Q: The target is a dCTP deaminase dUTPase from an unclassified Caudoviricetes virus.

Target sequence: MATLSDFTLRRRIDWGELISDWRKPLSIQPASVEVRLDENIITYRHGDENITIGENGYELLPGEFILASTQEKVSVPADLVARVEGKSSWARRGILVHVSAGYIDPGFQGNVTLEIANLHSAKSAILHPGDRIAQIAFEDLDRPASMPYGTNGLGSHYQGQTGVTPSAMGVE

Starting minibinder: GEAFRQALLEHLKAQFPWYLRKHHPDFPASEFLKLRSMEDLGRFLEKYRGSPMGRIYQEFLQDPTFQENKREFLEAWRAQ

Predicted structure:
Amino acid sequence: MATLSDFTLRRRIDWGELISDWRKPLSIQPASVEVRLDENIITYRHGDENITIGENGYELLPGEFILASTQEKVSVPADLVARVEGKSSWARRGILVHVSAGYIDPGFQGNVTLEIANLHSAKSAILHPGDRIAQIAFEDLDRPASMPYGTNGLGSHYQGQTGVTPSAMGVE
Amino acid sequence: GEAFRQALLEHLKAQFPWYLRKHHPDFPASEFLKLRSMEDLGRFLEKYRGSPMGRIYQEFLQDPTFQENKREFLEAWRAQ
């Protein structure tokens, strides 16, 4: 089982798999694809608010947490799993980019929701739409999943999601 | 019923592209992935009757990995 390299990533994407709906040219890395921050976010400074980031960016305050989304649509074929990872450049600035379901199941289709927190105690960071905010690696399964995400309806809470999506399970 | 027919189509659309990539990489899955119903699948198969794509689909139906995955799908469907 192997992580897909840049050659294979390019080929699969050219065939219409893995990634779609990019706005700026895809950033294909040796073993991953970088994904870009969408302009629509959910902030919590004044209750739960949907905000569209403008041309001046969004100032993420010290200690602030937001939900965001990828611009790109991710489509994981039945024979692959995807892993979303943060980038060291953001982490060194104190900006944690997290994906609660960091393994994305075979069969998933949609924009990926990102949890972004500024862990710096004193400095803000400015987020702009189109920032390379995370990266996705794809790994071969030993065989295609017999029951990809979305099969038979059960457990498929986020299938087909667009934009940033709050939890579908109902919060306790 | 219609729910089953649609679920079966989605299962096939999850499995056949893998078979194409693994065994017949020059044949793109794009047209197959656009099928919306079992009726569309029927038209697809008629369009490709006697062609390489049609023969490849029939090979796929006999592939052991697909047969195992289909059995799991059918068992899960019946358990609902």
């Amino acid at each position: 089982m192997a992580t897909l390299s840049d050659f294979t990533l390019r080929r699969r994407i050219d065939w219409g798999e893995l990634i779609s709906d990019w706005r700026k040219p895809l950033s294909i890395q040796p073993a991953s694809v970088e994904v870009r921050l969408d302009e629509n976010i959910i902030t919590y400074r004044h209750g739960d608010e949907n905000i569209t980031i403008g041309e001046n960016g969004y100032e993420l305050l010290p200690g602030e947490f937001i939900l965001a989304s990828t611009q790109e649509k991710v489509s994981v074929p039945a024979d692959l799993v995807a892993r979303v990872e943060g980038k060291s450049s953001w982490a060194r600035r104190g900006i944690l980019v997290h994906v609660s379901a960091g393994y994305i199941d075979p069969g998933f289709q949609g924009n990926v929701t990102l949890e972004i927190a500024n862990l710096h105690s004193a400095k803000s960071a400015i987020l702009h739409p189109g920032d390379r905010i995370a990266q996705i690696a794809f790994e071969d399964l030993d065989r295609p999943a017999s029951m990809p995400y979305g099969t038979n309806g059960l457990g498929s809470h986020y299938q087909g999601q667009t934009g940033v999506t709050p939890s579908a399970m109902g919060v306790e | 019923g219609e729910a089953f027919r649609q679920a079966l189509l989605e299962h096939l659309k999850a499995q056949f592209p893998w078979y194409l990539r693994k065994h017949h990489p020059d044949f793109p899955a794009s047209e197959f992935l656009k099928l919306r119903s079992m009726e569309d699948l029927g038209r697809f198969l008629e369009k490709y009757r006697g062609s390489p794509m049609g023969r490849i689909y029939q090979e796929f139906l006999q592939d052991p990995t697909f047969q195992e995955n289909k059995r799991e799908f059918l068992e899960a469907w019946r358990a609902q």

A: Every structure and outcome here is a computed prediction, with no experiment to confirm it.

Q: The first round puts aspartate in place of the binder's Gln15 and lysine in place of Arg21. True or false: predicted binding falls below that of the starting design, our baseline.

A: True, it falls. Both positions lie in the binder's first helix, where Gln15 hydrogen-bonds to the backbone of target Ala145. Arg21 forms a salt bridge with target Asp79 and rests against target Trp15 and the like-charged Arg12. The variant has no reliable pose, so its contacts are unknown.

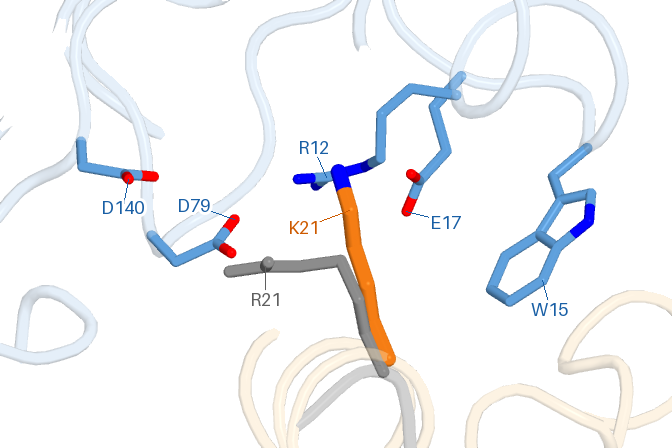
Lysine (orange) in place of Arg21 (gray), overlaid on the baseline pose, with target residues including Arg12, Trp15 and Asp79 in blue. Throughout, dashed lines are the polar contacts of just the one model drawn; the discussion ignores those that don't recur across predictions.

Q: Do asparagine in place of Arg21 and glutamine in place of Asn69 weaken or strengthen predicted binding?

A: They weaken it, and the binder's placement is uncertain. Asn69, in the fifth helix, hydrogen-bonds to target Arg143 and the Pro144 backbone while touching Ser146. A longer amide might overshoot those partners, but either swap could be responsible.

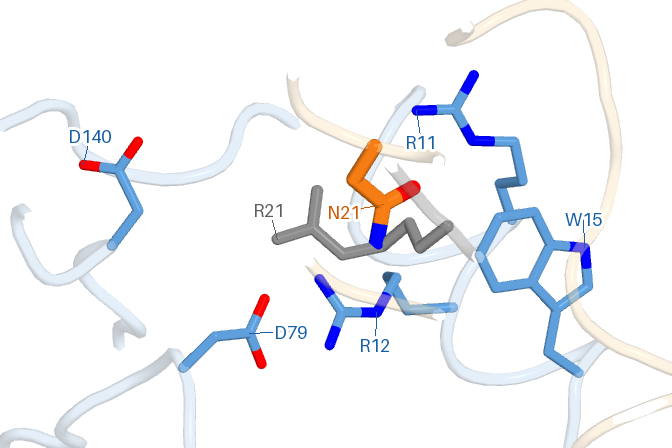
Asparagine in place of Arg21, with target Arg12, Trp15 and Asp79.

Q: Does predicted binding rise with leucine in place of both Gln15 and Arg21?

A: No, it falls, with no dependable pose. Leucine's hydrocarbon side chain can supply neither the hydrogen bond to target Ala145 nor the salt bridge to Asp79, which may matter.

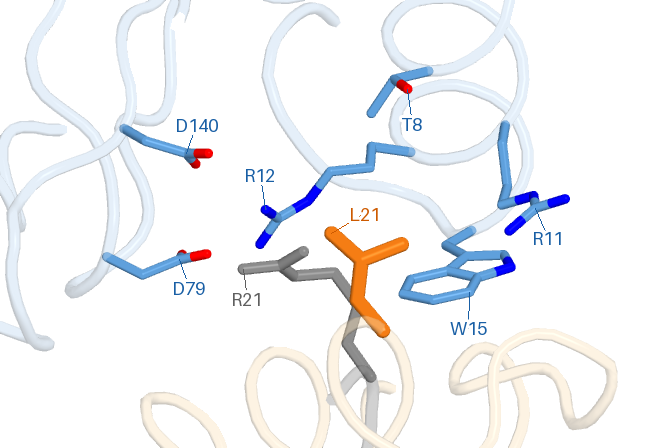
Leucine in place of Arg21, with target Arg12, Trp15 and Asp79.

Q: With glutamate in place of Gln15 and histidine in place of Glu68, is the binder expected to bind less well than the baseline?

A: Yes, less well, and its pose is unresolved. Glutamate lacks the amide hydrogens glutamine can offer a target backbone carbonyl. Mostly neutral histidine is also unlikely to reproduce the salt bridge from Glu68, in the fifth helix, to target Arg143.

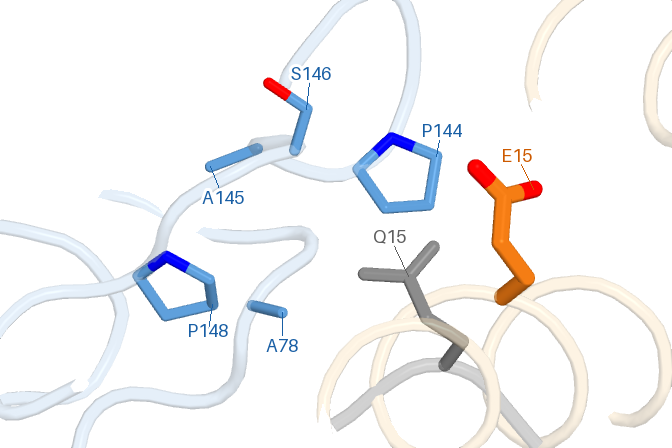
Glutamate in place of Gln15, near target Pro144, Ala145 and Ser146.

Q: How is predicted binding affected by tyrosine in place of Trp18 and valine in place of Phe73?

A: Negatively. Trp18, in the first helix, lies against target Asp79 and Pro144, while Phe73, in the fifth, covers Met147 and Thr151. Smaller side chains may bury less surface, though no trustworthy pose shows this.

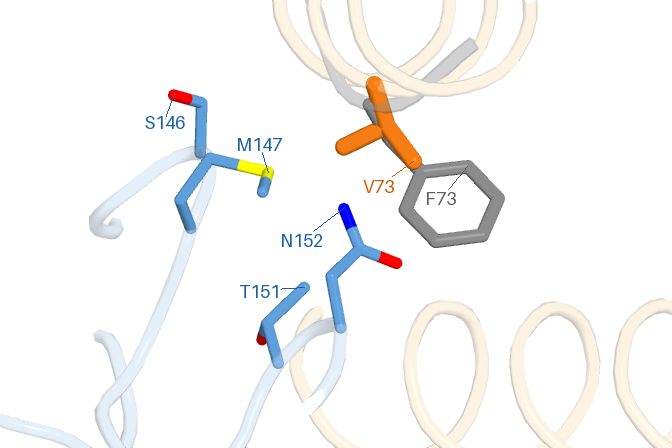
Valine in place of Phe73, overlaid on the baseline pose, with target Met147 and Thr151.

Q: Do threonine in place of His11 and tyrosine in place of Pro25 leave predicted binding intact?

A: No, they impair it. His11, in the first helix, only grazes target Ser146, and Pro25, in a loop, brushes target Arg11 and Trp15. Such faint contacts don't explain the loss, and the new pose is uncertain.

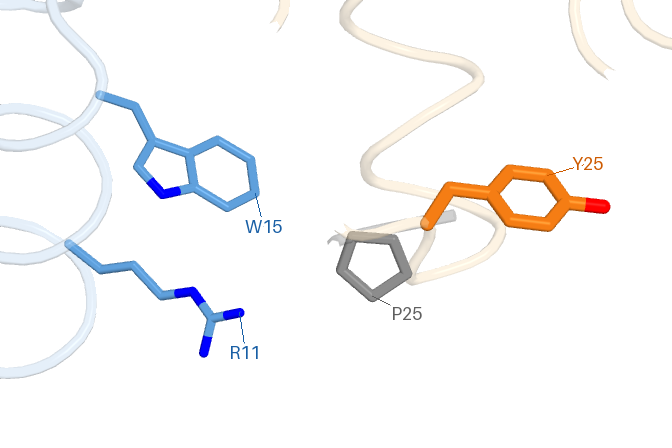
Tyrosine in place of Pro25, overlaid on the baseline pose, with target Arg11 and Trp15.

Q: Next come serine in place of Ala14, lysine in place of Gln15 and serine in place of Ala76. True or false: predicted binding drops below the baseline.

A: True, and no clear pose emerges. Ala14, in the first helix, skims target Ala78 and Pro148, and Ala76, in the fifth, sits against Met147. Hydroxyls may suit these nonpolar neighbours poorly, but Gln15's bond to target Ala145 is also at stake.

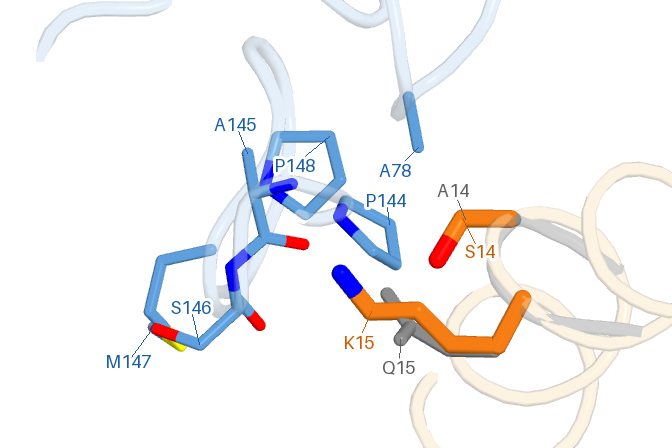
Lysine in place of Gln15 and serine in place of Ala14, overlaid on the baseline pose, with target Ala78, Ala145 and Pro148.

Q: Do serine in place of Gln15, aspartate in place of Thr65 and glutamine in place of Glu68 weaken or strengthen modelled binding?

A: They weaken it, leaving the pose in doubt. Thr65, in the fifth helix, nestles against target Arg143 and Pro144. Aspartate there might be expected to attract the arginine, but Gln68 gives up the existing salt bridge, and Ser15 may not reach target Ala145.

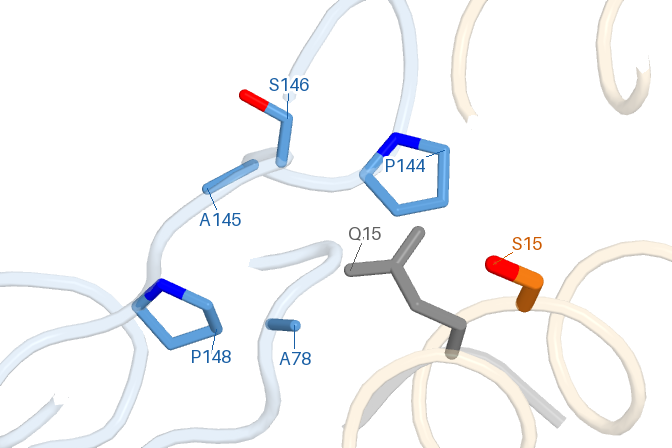
Serine in place of Gln15, near target Pro144, Ala145 and Ser146.

Q: Does predicted binding rise with asparagine in place of Arg21, methionine in place of Pro25 and isoleucine in place of Ala76?

A: No, it stays about flat, and the baseline stands. Asparagine cannot form a salt bridge with target Asp79, so that bridge may be dispensable. Alternatively, larger nonpolar side chains near target Trp15 and Met147 may compensate. The pose is too uncertain to tell.

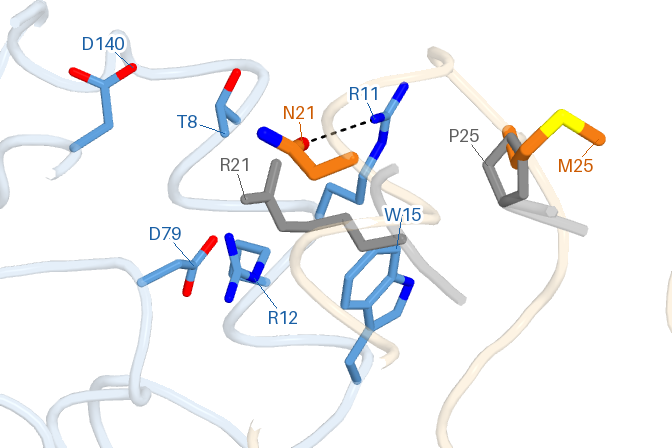
Asparagine in place of Arg21 and methionine in place of Pro25, with target Arg11, Arg12, Trp15 and Asp79.

Q: Is the variant with tryptophan in place of Gln15 and glutamate in place of Ala76 predicted to bind less well?

A: Yes, less well. A bulky ring may crowd the site where Gln15 meets target Ala145, and a charge may be unwelcome beside Met147. Without a credible pose, both remain guesses.

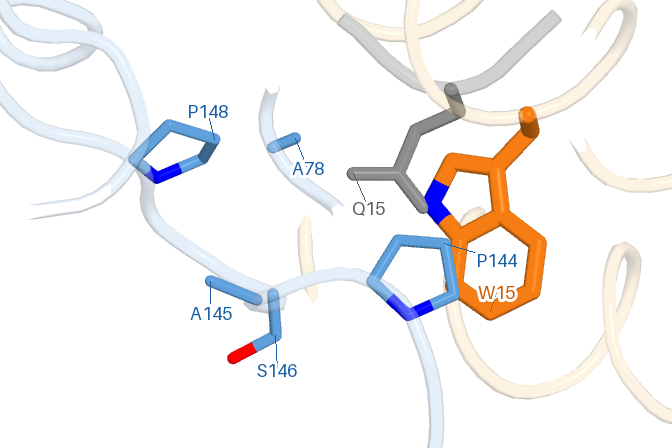
Tryptophan in place of Gln15, near target Ala145, Ser146 and Pro148.

Q: How is modelled binding affected by leucine in place of Met53, aspartate in place of Thr65 and glutamate in place of Ala76?

A: Negatively, and the placement is unclear. Met53, in the fourth helix, has no lasting contact with the target. The other swaps bring charges to positions touching target Pro144 and Met147, where shedding water could be costly.

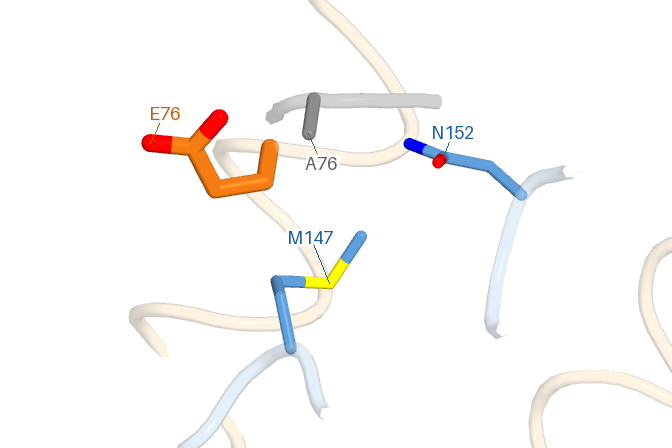
Glutamate in place of Ala76, with target Met147 and Asn152.

Q: Do leucine in place of Asn69 and tryptophan in place of Phe73 leave predicted binding intact?

A: No, they impair it, and the pose is unreliable. Leucine cannot reproduce Asn69's hydrogen bonds to target Arg143 and Pro144. The larger ring's effect beside target Met147 can't be separated from that loss.

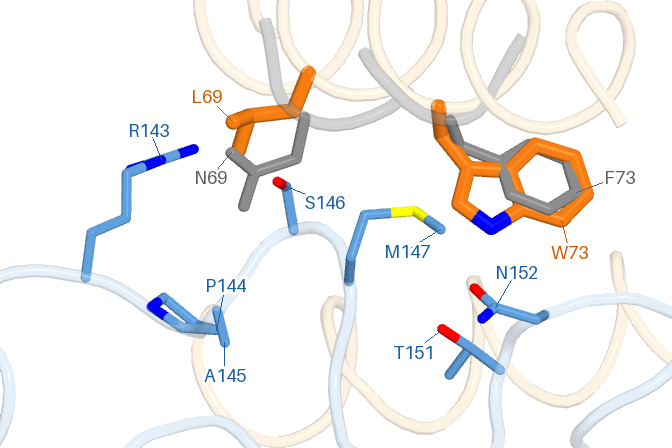
Leucine in place of Asn69 and tryptophan in place of Phe73, along the target from Arg143 to Asn152.

Q: Take threonine in place of Ala14 and histidine in place of Arg21. True or false: predicted binding falls below the baseline.

A: False; it improves, and both swaps enter the baseline. Thr14 settles against target Pro148, which alanine only skimmed. His21 gives up the Asp79 salt bridge but hydrogen-bonds to target Arg12 and Glu17, resting against them and Trp15. Histidine can both donate and accept hydrogen bonds, which plausibly suits these oppositely charged neighbours. Relieving repulsion from Arg12 is unlikely to be the whole story, since the leucine and asparagine variants bring no gain.

The pose also shifts. The binder's His11 bonds to the target's Ser146 backbone, and its Ser30 and Leu33 meet target Trp15 and Glu17 respectively, while Glu68 stops packing against Arg143. Neither swap can take sole credit.

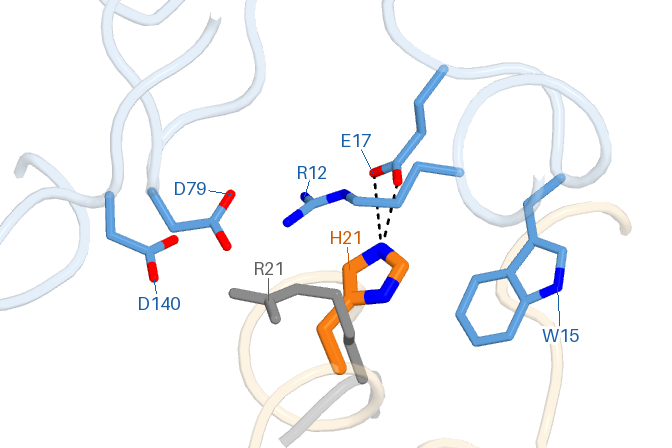
Histidine in place of Arg21, with target Arg12, Trp15, Glu17 and Asp79.

Q: Do tyrosine in place of Thr14, threonine in place of Ser30 and tryptophan in place of Phe73 weaken or strengthen predicted binding?

A: They strengthen it, and all three carry forward. Tyr14 keeps the contact with target Pro148, extends to Ala78 and Gly107, and hydrogen-bonds to Gln109 and the Gly107 backbone. A long ring with a polar tip seems well matched to this site. Thr30, in the second helix, still touches target Trp15 and adds a hydrogen bond to its backbone.

Trp73, however, only brushes target Ser146, Met147, Thr151 and Asn152, and His11 loses its bond to Ser146. The contacts point to Tyr14 and Thr30, though neither is tested alone.

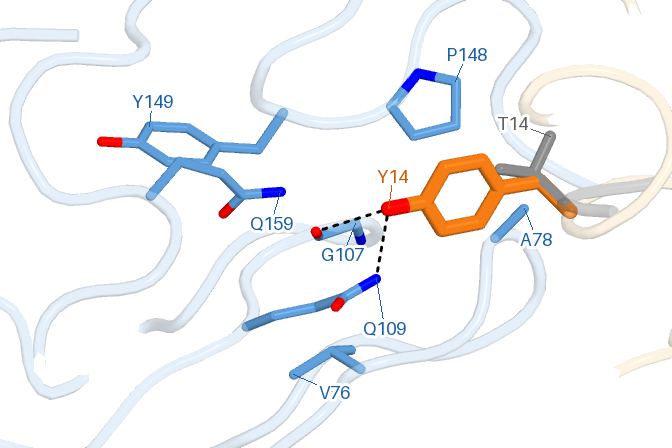
Tyrosine in place of Thr14, with target Ala78, Gly107, Gln109 and Pro148.

Q: Does predicted binding rise with asparagine in place of Gln15, histidine in place of Asn69 and histidine in place of Gln80?

A: No, it falls sharply, so the baseline stays. Asn15, a carbon shorter than glutamine, loses hold of target Ala145. His69 keeps the bond to the target's Pro144 backbone but not to Arg143, and His80, at the binder's tail, drops glutamine's contact with target Asn152.

The damage spreads: Tyr14 loses its bonds to target Gly107 and Gln109, and Thr65's backbone loses one to Arg143. These polar contacts appear to depend on one another.

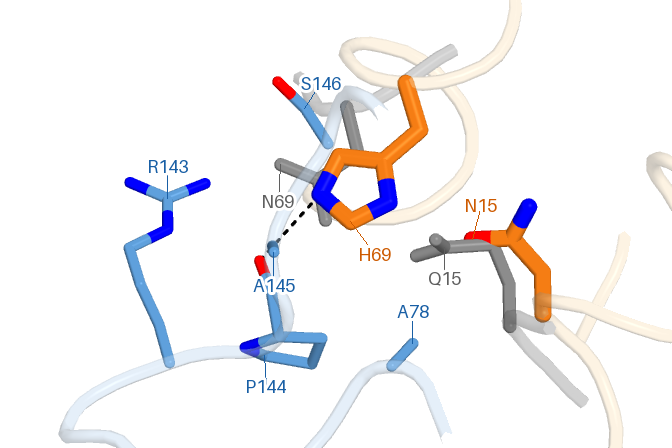
Histidine in place of Asn69 and asparagine in place of Gln15, with target Arg143, Pro144 and Ala145.

Q: Is the variant with alanine in place of Pro25 and proline in place of Ala29 expected to bind less well than the baseline?

A: No, it is predicted to bind better, and both swaps are kept. Where Pro25 merely brushed the target, Ala25's backbone hydrogen-bonds to Arg11. Pro29, in the second helix, lies against target Trp15 as alanine did. Moving the proline may free the loop while steadying the helix, but the swaps aren't tested separately.

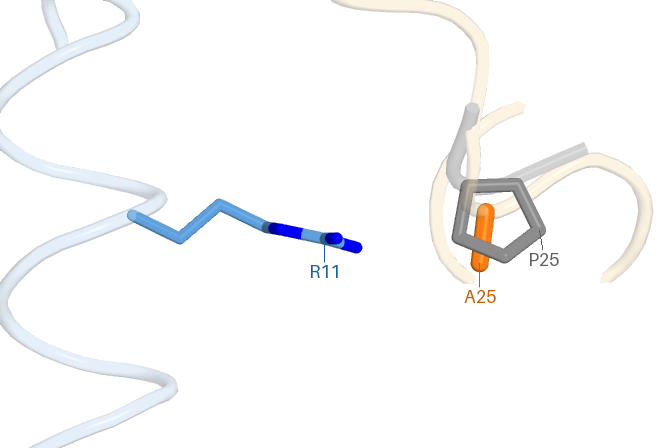
Alanine in place of Pro25, with target Arg11.

Q: Which design is best overall?

A: This last one, with a confidently modelled interface and far better predicted binding than the start. It carries Tyr14, His21, Ala25, Pro29, Thr30 and Trp73.

Final sequence: GEAFRQALLEHLKYQFPWYLHKHHADFPPTEFLKLRSMEDLGRFLEKYRGSPMGRIYQEFLQDPTFQENKREWLEAWRAQ

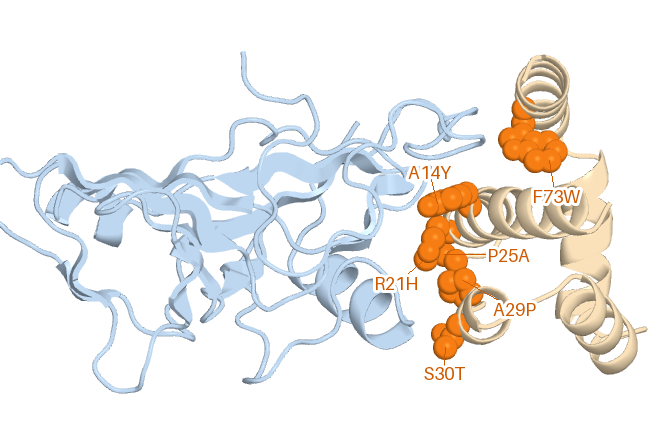
The final complex, with the target pale blue, the binder pale orange and side chains that differ from the start as orange spheres.

Q: What does this target want from a binder?

A: The predictions favor gripping two regions. Along the target's loop from Arg143 to Asn152, they favor precisely sized polar side chains: Gln15 for the Ala145 backbone, Asn69 for Arg143 and Pro144, Glu68 for the Arg143 salt bridge and Glu72 for Ser146. Packing comes from Trp18 and Thr65 on target Pro144, Trp73 and Ala76 on Met147, and Trp77 on Asn152. Tyr14 links this loop to target Gly107 and Gln109.

Around target Arg11, Arg12, Trp15 and Glu17, they favor histidine's versatile hydrogen bonding at binder position 21 and an accessible backbone at 25. Compact Pro28, Pro29 and Thr30 surround target Trp15, with Leu33 against Glu17.

They disfavor replacing Gln15, Glu68 or Asn69, shrinking Trp18 and the ring at 73, and putting acids at 65 or 76. Every round combines swaps, and many give uncertain poses, so these preferences remain inferences for any single position.